# Antibody variants against a Hymenobacter response regulator receiver protein

This site on a response regulator receiver protein from Hymenobacter posed a problem of mixed chemistry. Its loops placed arginines close to acidic residues, with prolines, aliphatic side chains and exposed backbone in between, so a charge that suited one residue could repel its neighbor.

Target sequence: MLLEDIVTPRLLTCAIIDDDEINRLTLQHCIGLTSSLHLIASLKGGVEGLNFFSLGRRVDVLFLDVEMPDLNGIEMIRLVPEPPEVIFTTAYESFGMEAYELNIADYLVKPFSYGRFQQAVQRAAERLHPALPVKLDLRQ

Starting antibody Fv: VH: QVQLVQSGAEVKKPGASVKVSCKAFGYTFTNHNIHWVRQAPGQGLEWVGWIFPETGATHYAQKFQGRVTMTRDTSISTAYMELSRLRSDDTAVYYCARRLRYRFGLDIWGQGTMVTVSS VL: DIQMTQSPSSVSASVGDRVTIACRASESVYDSLNWYQQRPGKAPQLLIYAADYLASGVPSRFSGSGSGTDFTLTINSLQPEDFATYYCQQDQFDPLTFGGGTKLEIK

Backbone model:
Amino acid sequence: MLLEDIVTPRLLTCAIIDDDEINRLTLQHCIGLTSSLHLIASLKGGVEGLNFFSLGRRVDVLFLDVEMPDLNGIEMIRLVPEPPEVIFTTAYESFGMEAYELNIADYLVKPFSYGRFQQAVQRAAERLHPALPVKLDLRQ
Amino acid sequence: QVQLVQSGAEVKKPGASVKVSCKAFGYTFTNHNIHWVRQAPGQGLEWVGWIFPETGATHYAQKFQGRVTMTRDTSISTAYMELSRLRSDDTAVYYCARRLRYRFGLDIWGQGTMVTVSS
Amino acid sequence: DIQMTQSPSSVSASVGDRVTIACRASESVYDSLNWYQQRPGKAPQLLIYAADYLASGVPSRFSGSGSGTDFTLTINSLQPEDFATYYCQQDQFDPLTFGGGTKLEIK
């Protein structure tokens, strides 16, 4: 956590891409509980996701399902210009060797707790602003 | 050191085309969009568009749609902007600039290329 | 398209003064607002990104503030090298759009 973030919460824009409606609603709920996030779009598949970014639309953080039938999340993100910080969502802890080459912020194994969700968001936030690395515990 | 080096000044007649180059040094060329921005003499800054070098994907301002083409050659880390059917009001300095990523601004700029369109 | 309105269009100031420059977007750009300095005959240089982060190598006398539609660049204790033109620019939405510029002149 950055010292500036403690004093003035920074709003991060985000999007969801997941073909499962229940997964999208779960993420929308978690985002709604998180005052530092603002949801821009909730999209149903990899092709719709790629079109969103190809039109020059941008977000800070993308919650991206790996397992989508039309264009899986790994394939989709390789094609996105200026990709956001990505948090993959997945039913399984591993999803192939191609994922190792992606420089993603985190990934969430479904079902996930709100606490785990918050950790993933924090990791994405830290990557967006490579600011002071020192965590100061002296605020009392 | 990270830098963008542009081709030299051009003088063109109305109706001609110009192609400006922008060579990248000191970073992975394919990872970051190259934006093109122009500035007419005594005027402000105007965005022309961007290219994503990894895929060649582009997005142009509506004003330039149909007259501008952005390309790249990844083997020599070079982006290009070509503007056709030139008019006198295309006279400007044309800059290339890198955006490291979304929300980081245009952090590295080329030195600019003056394009003069005159009869 | 997002219109960026910058004010004032010019300001005269003395070394040591505090100067503020305003930028207004026609609709919310969240924190996606950048500031550039351009000296005569030179390319623009990034000063501030994401509303209030200083770019690498920028002196701490520069600061940015604001969110949504209203943003401010502040220069504390103006120095001789700060006499230049300043531009705000939003990068939330394509097309990227710039303010009209503010020319800062020595008094």

All structures were modelled, and effects on binding were computed from those models rather than measured. Antibody residues carry HC (heavy chain) or LC (light chain) and are numbered sequentially along each chain; unprefixed residues belong to the target. Each variant was compared with the working design, the best up to that point.

## 1. HC p.Arg103Lys

HC p.Arg103Lys, in CDR-H3, was predicted to stabilize the complex and was kept. The arginine had formed a salt bridge with target Asp60 but lay close to Arg10. Lysine held the bridge without that like-charge approach, which probably outweighed the loss of some hydrogen bonding and packing elsewhere.

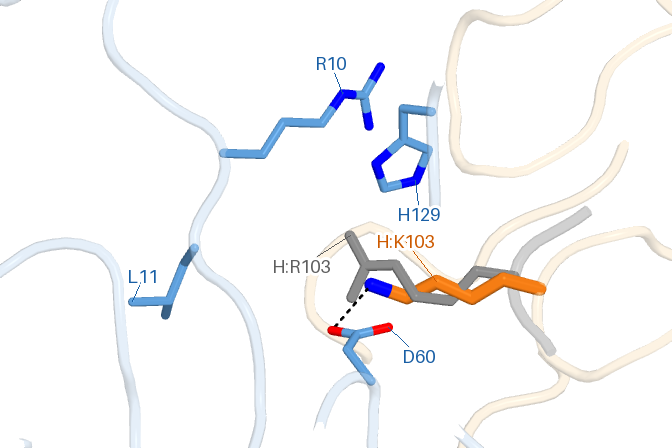
HC p.Arg103Lys near Arg10 and Asp60, with the old side chain gray, the new one orange and target residues blue. Here and below, any dashes link polar atoms that lie close in one sampled model; the text goes by what most predictions agree on, which may be fewer bonds.

## 2. HC p.Arg101Gly

Predicted affinity fell with HC p.Arg101Gly. This CDR-H3 arginine had paired with Glu85 on a target strand, whereas glycine only grazed Glu82. The lost salt bridge was the likely cost, perhaps along with a looser loop.

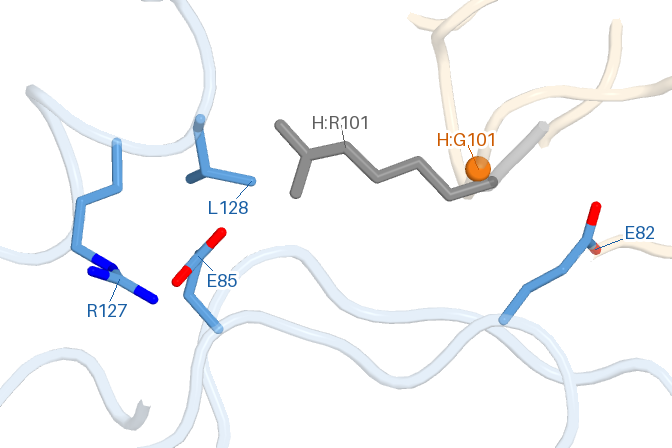
HC p.Arg101Gly with target Glu82 and Glu85.

## 3. HC p.Phe104Tyr / LC p.Phe93Ile

HC p.Phe104Tyr / LC p.Phe93Ile was expected to be a stronger binder and became the working design. Both phenylalanines had made only marginal contact. The tyrosine hydrogen-bonded to the backbone of target Leu128, while the CDR-L3 isoleucine settled against Arg57. HC His59 also gained packing on Leu55, and LC Asp94 a backbone hydrogen bond with Gly56. Neither replacement could be credited alone.

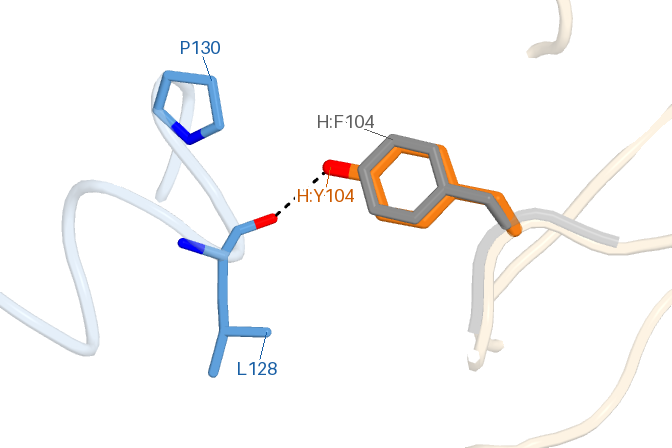
HC p.Phe104Tyr with target Leu128 and Pro130.

## 4. HC p.Lys103Arg / LC p.Tyr53Asn

HC p.Lys103Arg / LC p.Tyr53Asn was computed to be strongly unfavorable. Arginine kept the Asp60 bridge but again brought positive charge near target Arg10. In CDR-L2, the tyrosine had rested against Arg10 and His129, while the smaller asparagine scarcely reached the target. Both changes plausibly contributed.

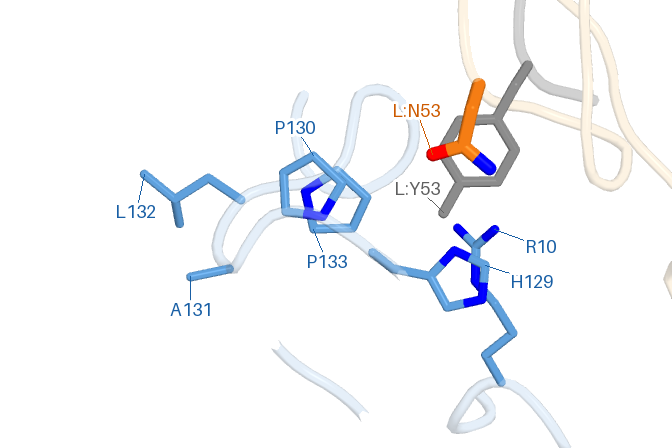
LC p.Tyr53Asn with target Arg10, His129 and Pro130.

## 5. LC p.Tyr30Glu

Predicted affinity fell sharply with LC p.Tyr30Glu. The CDR-L1 tyrosine had covered target Thr13, His38 and Ile40 and hydrogen-bonded to His38. The variant could not be placed reliably, so a mismatch between a carboxylate and this partly nonpolar strand surface remained an inference.

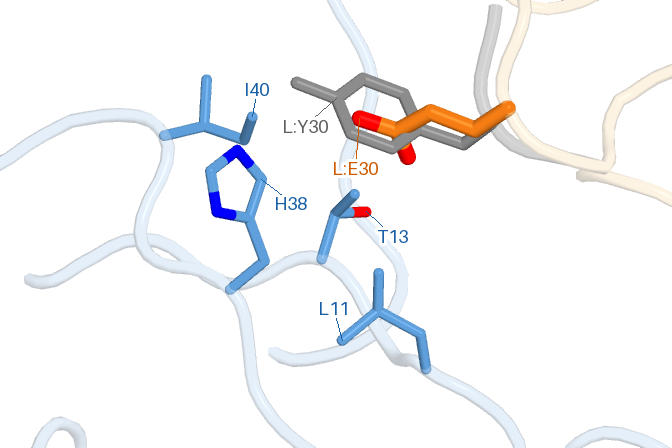
LC p.Tyr30Glu with target Thr13, His38 and Ile40.

## 6. LC p.Tyr30Trp / LC p.Asp94Asn

LC p.Tyr30Trp / LC p.Asp94Asn was predicted to destabilize the complex greatly. The tyrosine had occupied the His38 patch, and the CDR-L3 aspartate had lain against target Gly56. Tryptophan added bulk and lacked the hydroxyl, while asparagine removed a charge. With no trustworthy model of the complex, the cause stayed unresolved.

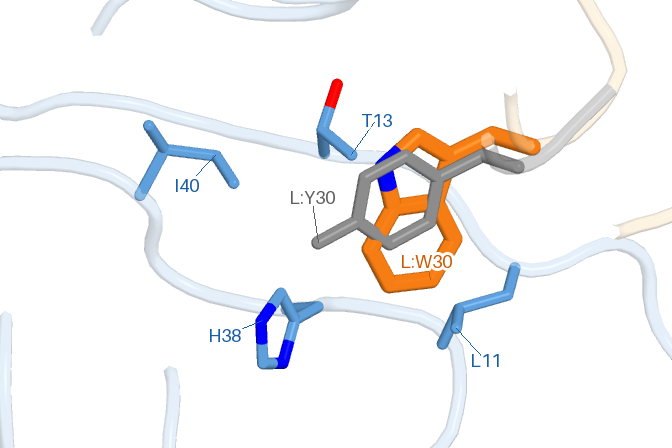
LC p.Tyr30Trp with target Thr13, His38 and Ile40.

## 7. LC p.Asp52Tyr / LC p.Gln92Asp

LC p.Asp52Tyr / LC p.Gln92Asp was expected to be a weaker binder. The CDR-L2 salt bridge to target Arg10 vanished, and tyrosine found no lasting contact. The shorter CDR-L3 aspartate lost the glutamine's hydrogen bond to the Arg58 backbone. Heavy-chain packing on Leu55 and Glu82 also suffered, leaving several possible causes.

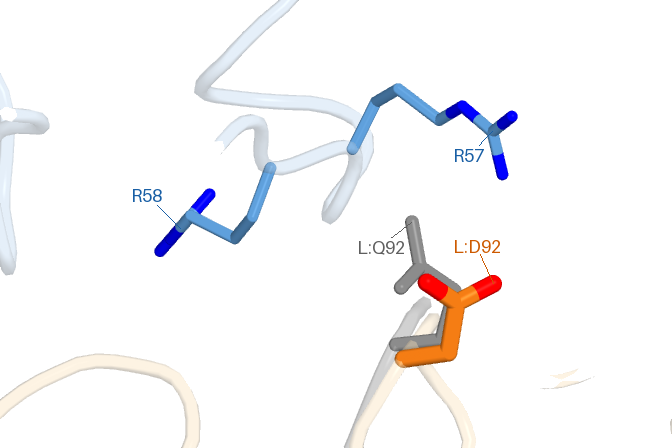
LC p.Gln92Asp with target Arg57 and Arg58.

## 8. HC p.Lys103Ser

HC p.Lys103Ser was computed to be unfavorable. Serine gave up the salt bridge and packing with target Asp60 and merely brushed Leu128 and His129, and the antibody shifted. Avoiding Arg10 was apparently not enough without a positive charge reaching Asp60.

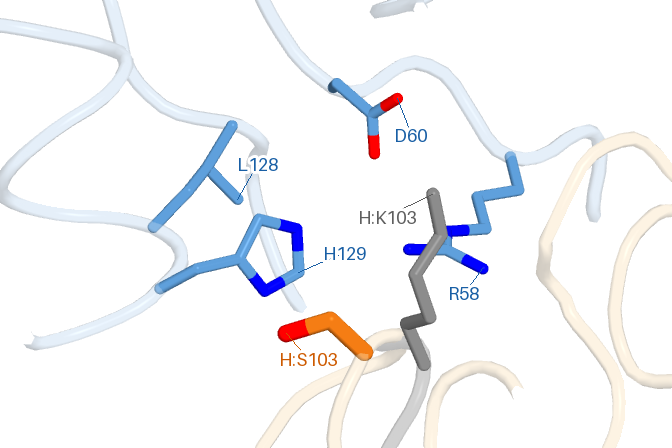
HC p.Lys103Ser with target Asp60, Leu128 and His129.

## 9. LC p.Asp94Ser

With LC p.Asp94Ser, predicted affinity fell steeply. Serine still touched target Gly56, but their backbone hydrogen bond was gone, and new contacts elsewhere with Arg127 and Leu11 did not compensate. These changes hardly explained so large a drop. Charge may have mattered, since the aspartate had paired with Arg58 in the starting design.

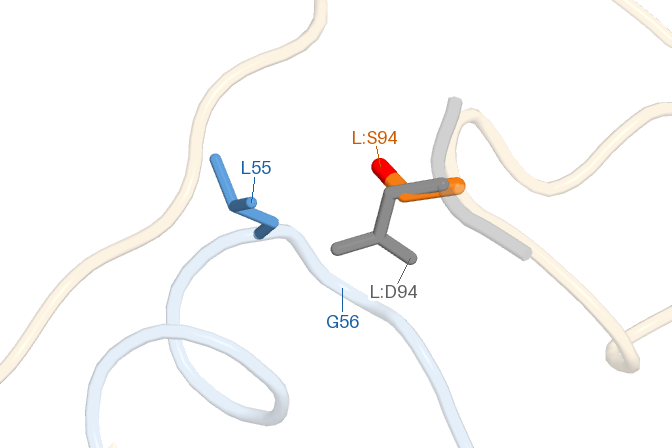
LC p.Asp94Ser with target Leu55 and Gly56.

## 10. HC p.Lys103Arg

On its own, HC p.Lys103Arg was predicted to destabilize the complex. The Asp60 bridge persisted, but the close approach to target Arg10 returned. The penalty was smaller than in variant 4, suggesting that losing LC Tyr53 had carried its own cost there.

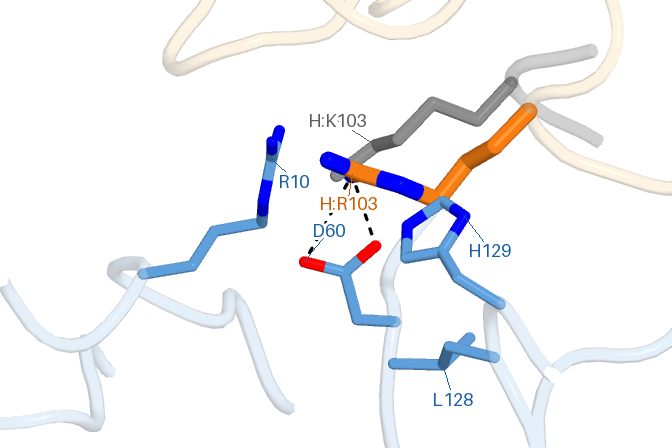
HC p.Lys103Arg with target Arg10 and Asp60.

## 11. HC p.His59Ser / LC p.Tyr53Ser

HC p.His59Ser / LC p.Tyr53Ser was expected to be a much weaker binder. The CDR-H2 histidine had leaned on target Leu55, and the tyrosine on Arg10 and His129. Neither serine maintained that packing, presumably because both were too small to stand in for a ring.

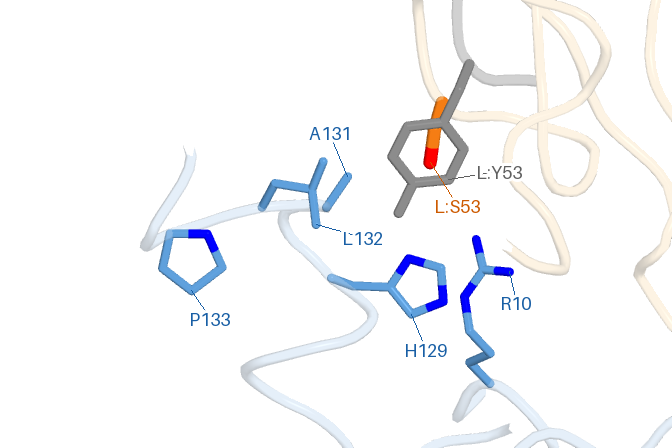
LC p.Tyr53Ser with target Arg10 and His129.

## 12. HC p.Tyr102Asn

Predicted affinity rose sharply with HC p.Tyr102Asn, which was carried forward. The CDR-H3 tyrosine had lain across target Arg58, Val59 and Asp60. Asparagine instead hydrogen-bonded to the Val59 backbone and tucked against Pro83 and Pro84. A compact amide seemed to fit better between these loops, where it could satisfy exposed backbone.

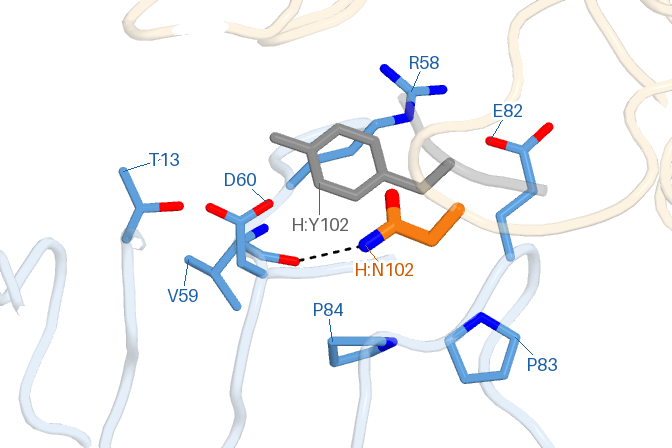
HC p.Tyr102Asn with target Val59, Pro83 and Pro84.

## 13. HC p.Phe52Met

HC p.Phe52Met was computed to be roughly neutral, and the working design kept phenylalanine. Both side chains rested on target Leu79, Val80 and Pro81, suggesting that this CDR-H2 position needed nonpolar bulk more than aromaticity.

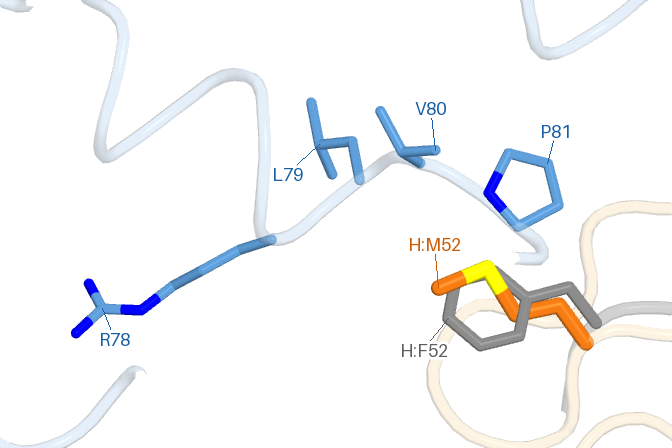
HC p.Phe52Met with target Leu79, Val80 and Pro81.

## 14. LC p.Asp31Ser / LC p.Asp94Tyr

LC p.Asp31Ser / LC p.Asp94Tyr was predicted to destabilize the complex severely. In the working design, these aspartates formed salt bridges with target Arg10 and Arg58, respectively. Serine still touched Arg10 and removed a like charge near Asp60, while tyrosine hydrogen-bonded to Arg58 and Glu82. LC Asp91 took up a bridge to Arg58, but backbone hydrogen bonds with Gly56 and Arg58 were lost. The new contacts apparently could not replace the original arrangement.

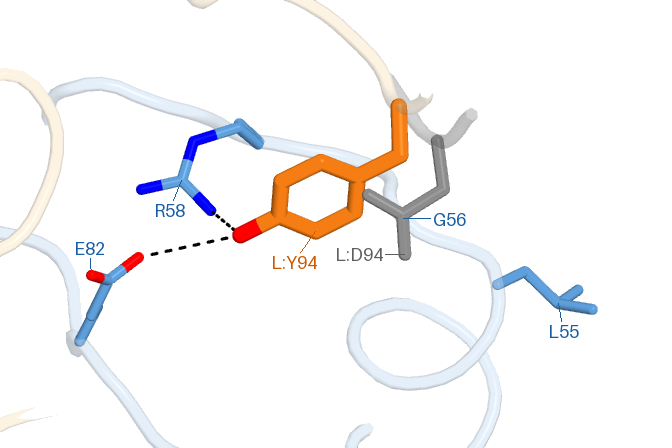
LC p.Asp94Tyr with target Gly56, Arg58 and Glu82.

## 15. LC p.Tyr30Gln

LC p.Tyr30Gln was computed to be highly unfavorable. Glutamine reached target Thr13 but lost His38 and Ile40, and HC Asn102 came away from Pro83. Since a neutral replacement fared poorly too, the missing phenolic ring probably explained more at this position than glutamate's charge had.

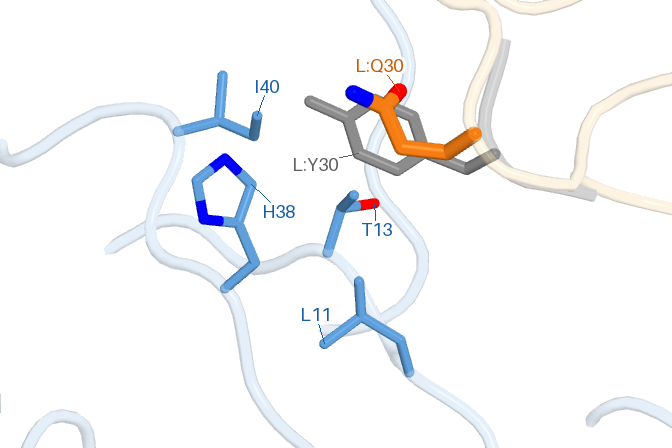
LC p.Tyr30Gln with target Thr13, His38 and Ile40.

## 16. LC p.Asp91Phe / LC p.Ile93Phe

LC p.Asp91Phe / LC p.Ile93Phe was expected to be a far weaker binder. LC Phe91 kept the backbone hydrogen bond to target Arg58, but LC Phe93 lost the isoleucine's packing on Arg57. LC Gln92 lost its backbone pairing with Arg58, and heavy-chain contacts with Leu55 and Pro83 disappeared. The added rings may have distorted CDR-L3.

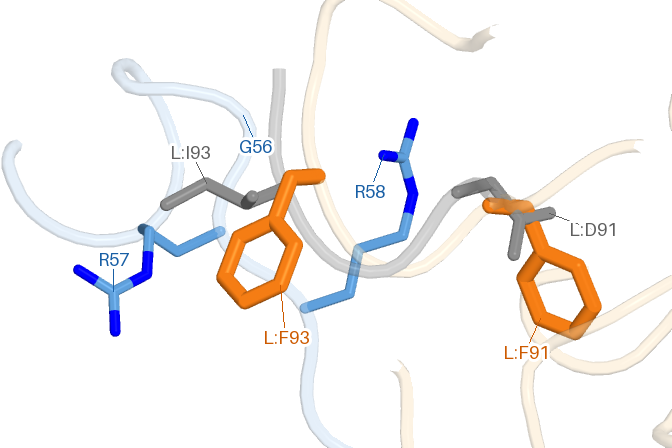
LC p.Asp91Phe / LC p.Ile93Phe with target Gly56, Arg57 and Arg58.

## 17. LC p.Asp52Asn / LC p.Leu96Tyr

Predicted affinity fell greatly with LC p.Asp52Asn / LC p.Leu96Tyr. Asparagine removed the charge that had paired with target Arg10, and tyrosine enlarged a CDR-L3 residue that had only skimmed Arg58. No dependable binding geometry emerged, so lost attraction and crowding both remained conjecture.

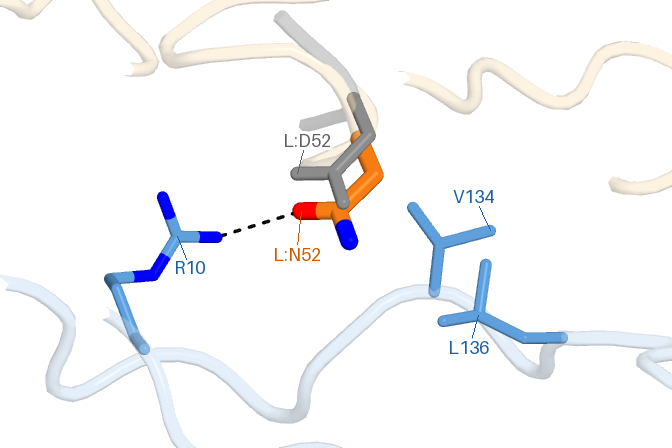
LC p.Asp52Asn with target Arg10.

## What the predictions favored

The best design was variant 12, carrying HC p.Tyr102Asn / HC p.Arg103Lys / HC p.Phe104Tyr / LC p.Phe93Ile. Its interface was modelled with confidence, and it was expected to be a far stronger binder than the start.

Final sequence: VH: QVQLVQSGAEVKKPGASVKVSCKAFGYTFTNHNIHWVRQAPGQGLEWVGWIFPETGATHYAQKFQGRVTMTRDTSISTAYMELSRLRSDDTAVYYCARRLRNKYGLDIWGQGTMVTVSS VL: DIQMTQSPSSVSASVGDRVTIACRASESVYDSLNWYQQRPGKAPQLLIYAADYLASGVPSRFSGSGSGTDFTLTINSLQPEDFATYYCQQDQIDPLTFGGGTKLEIK

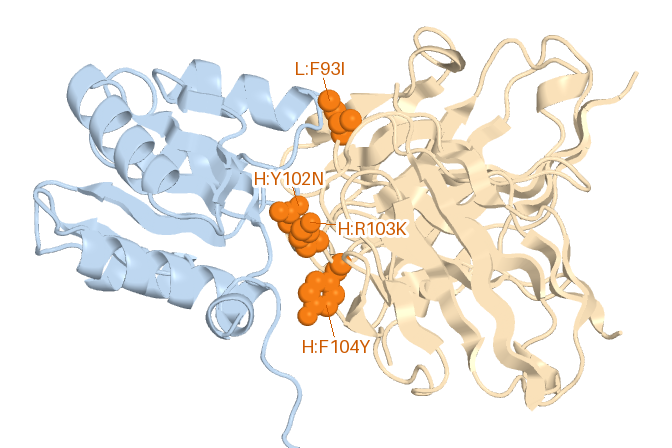
The final complex, with the target pale blue, the antibody pale orange and side chains that differ from the start as orange spheres.

On the heavy chain, the predictions favored a small amide at HC 102 for the Val59 backbone, and lysine at HC 103 to reach Asp60 while avoiding Arg10. Arginine was preferred to glycine at HC 101, although its Glu85 bridge was not among the final contacts. HC 52 accepted either phenylalanine or methionine against the Leu79 to Pro81 stretch. HC Asn33, HC His35 and HC Arg99 engaged Glu82 but were never varied, and HC Tyr104 and LC Ile93 were favored as a pair.

On the light chain, the predictions favored tyrosine at LC 30 over the His38 patch and aspartate at LC 94 beside Gly56 and Arg58. Combined replacements also supported surrounding Arg10 with LC Asp31, LC Asp52 and LC Tyr53, and keeping LC Gln92 against the Arg58 backbone. The changes to avoid were shrinking the light-chain contact tyrosines, neutralizing acids that faced target arginines, adding aromatic bulk to CDR-L3, and placing an arginine beside Arg10.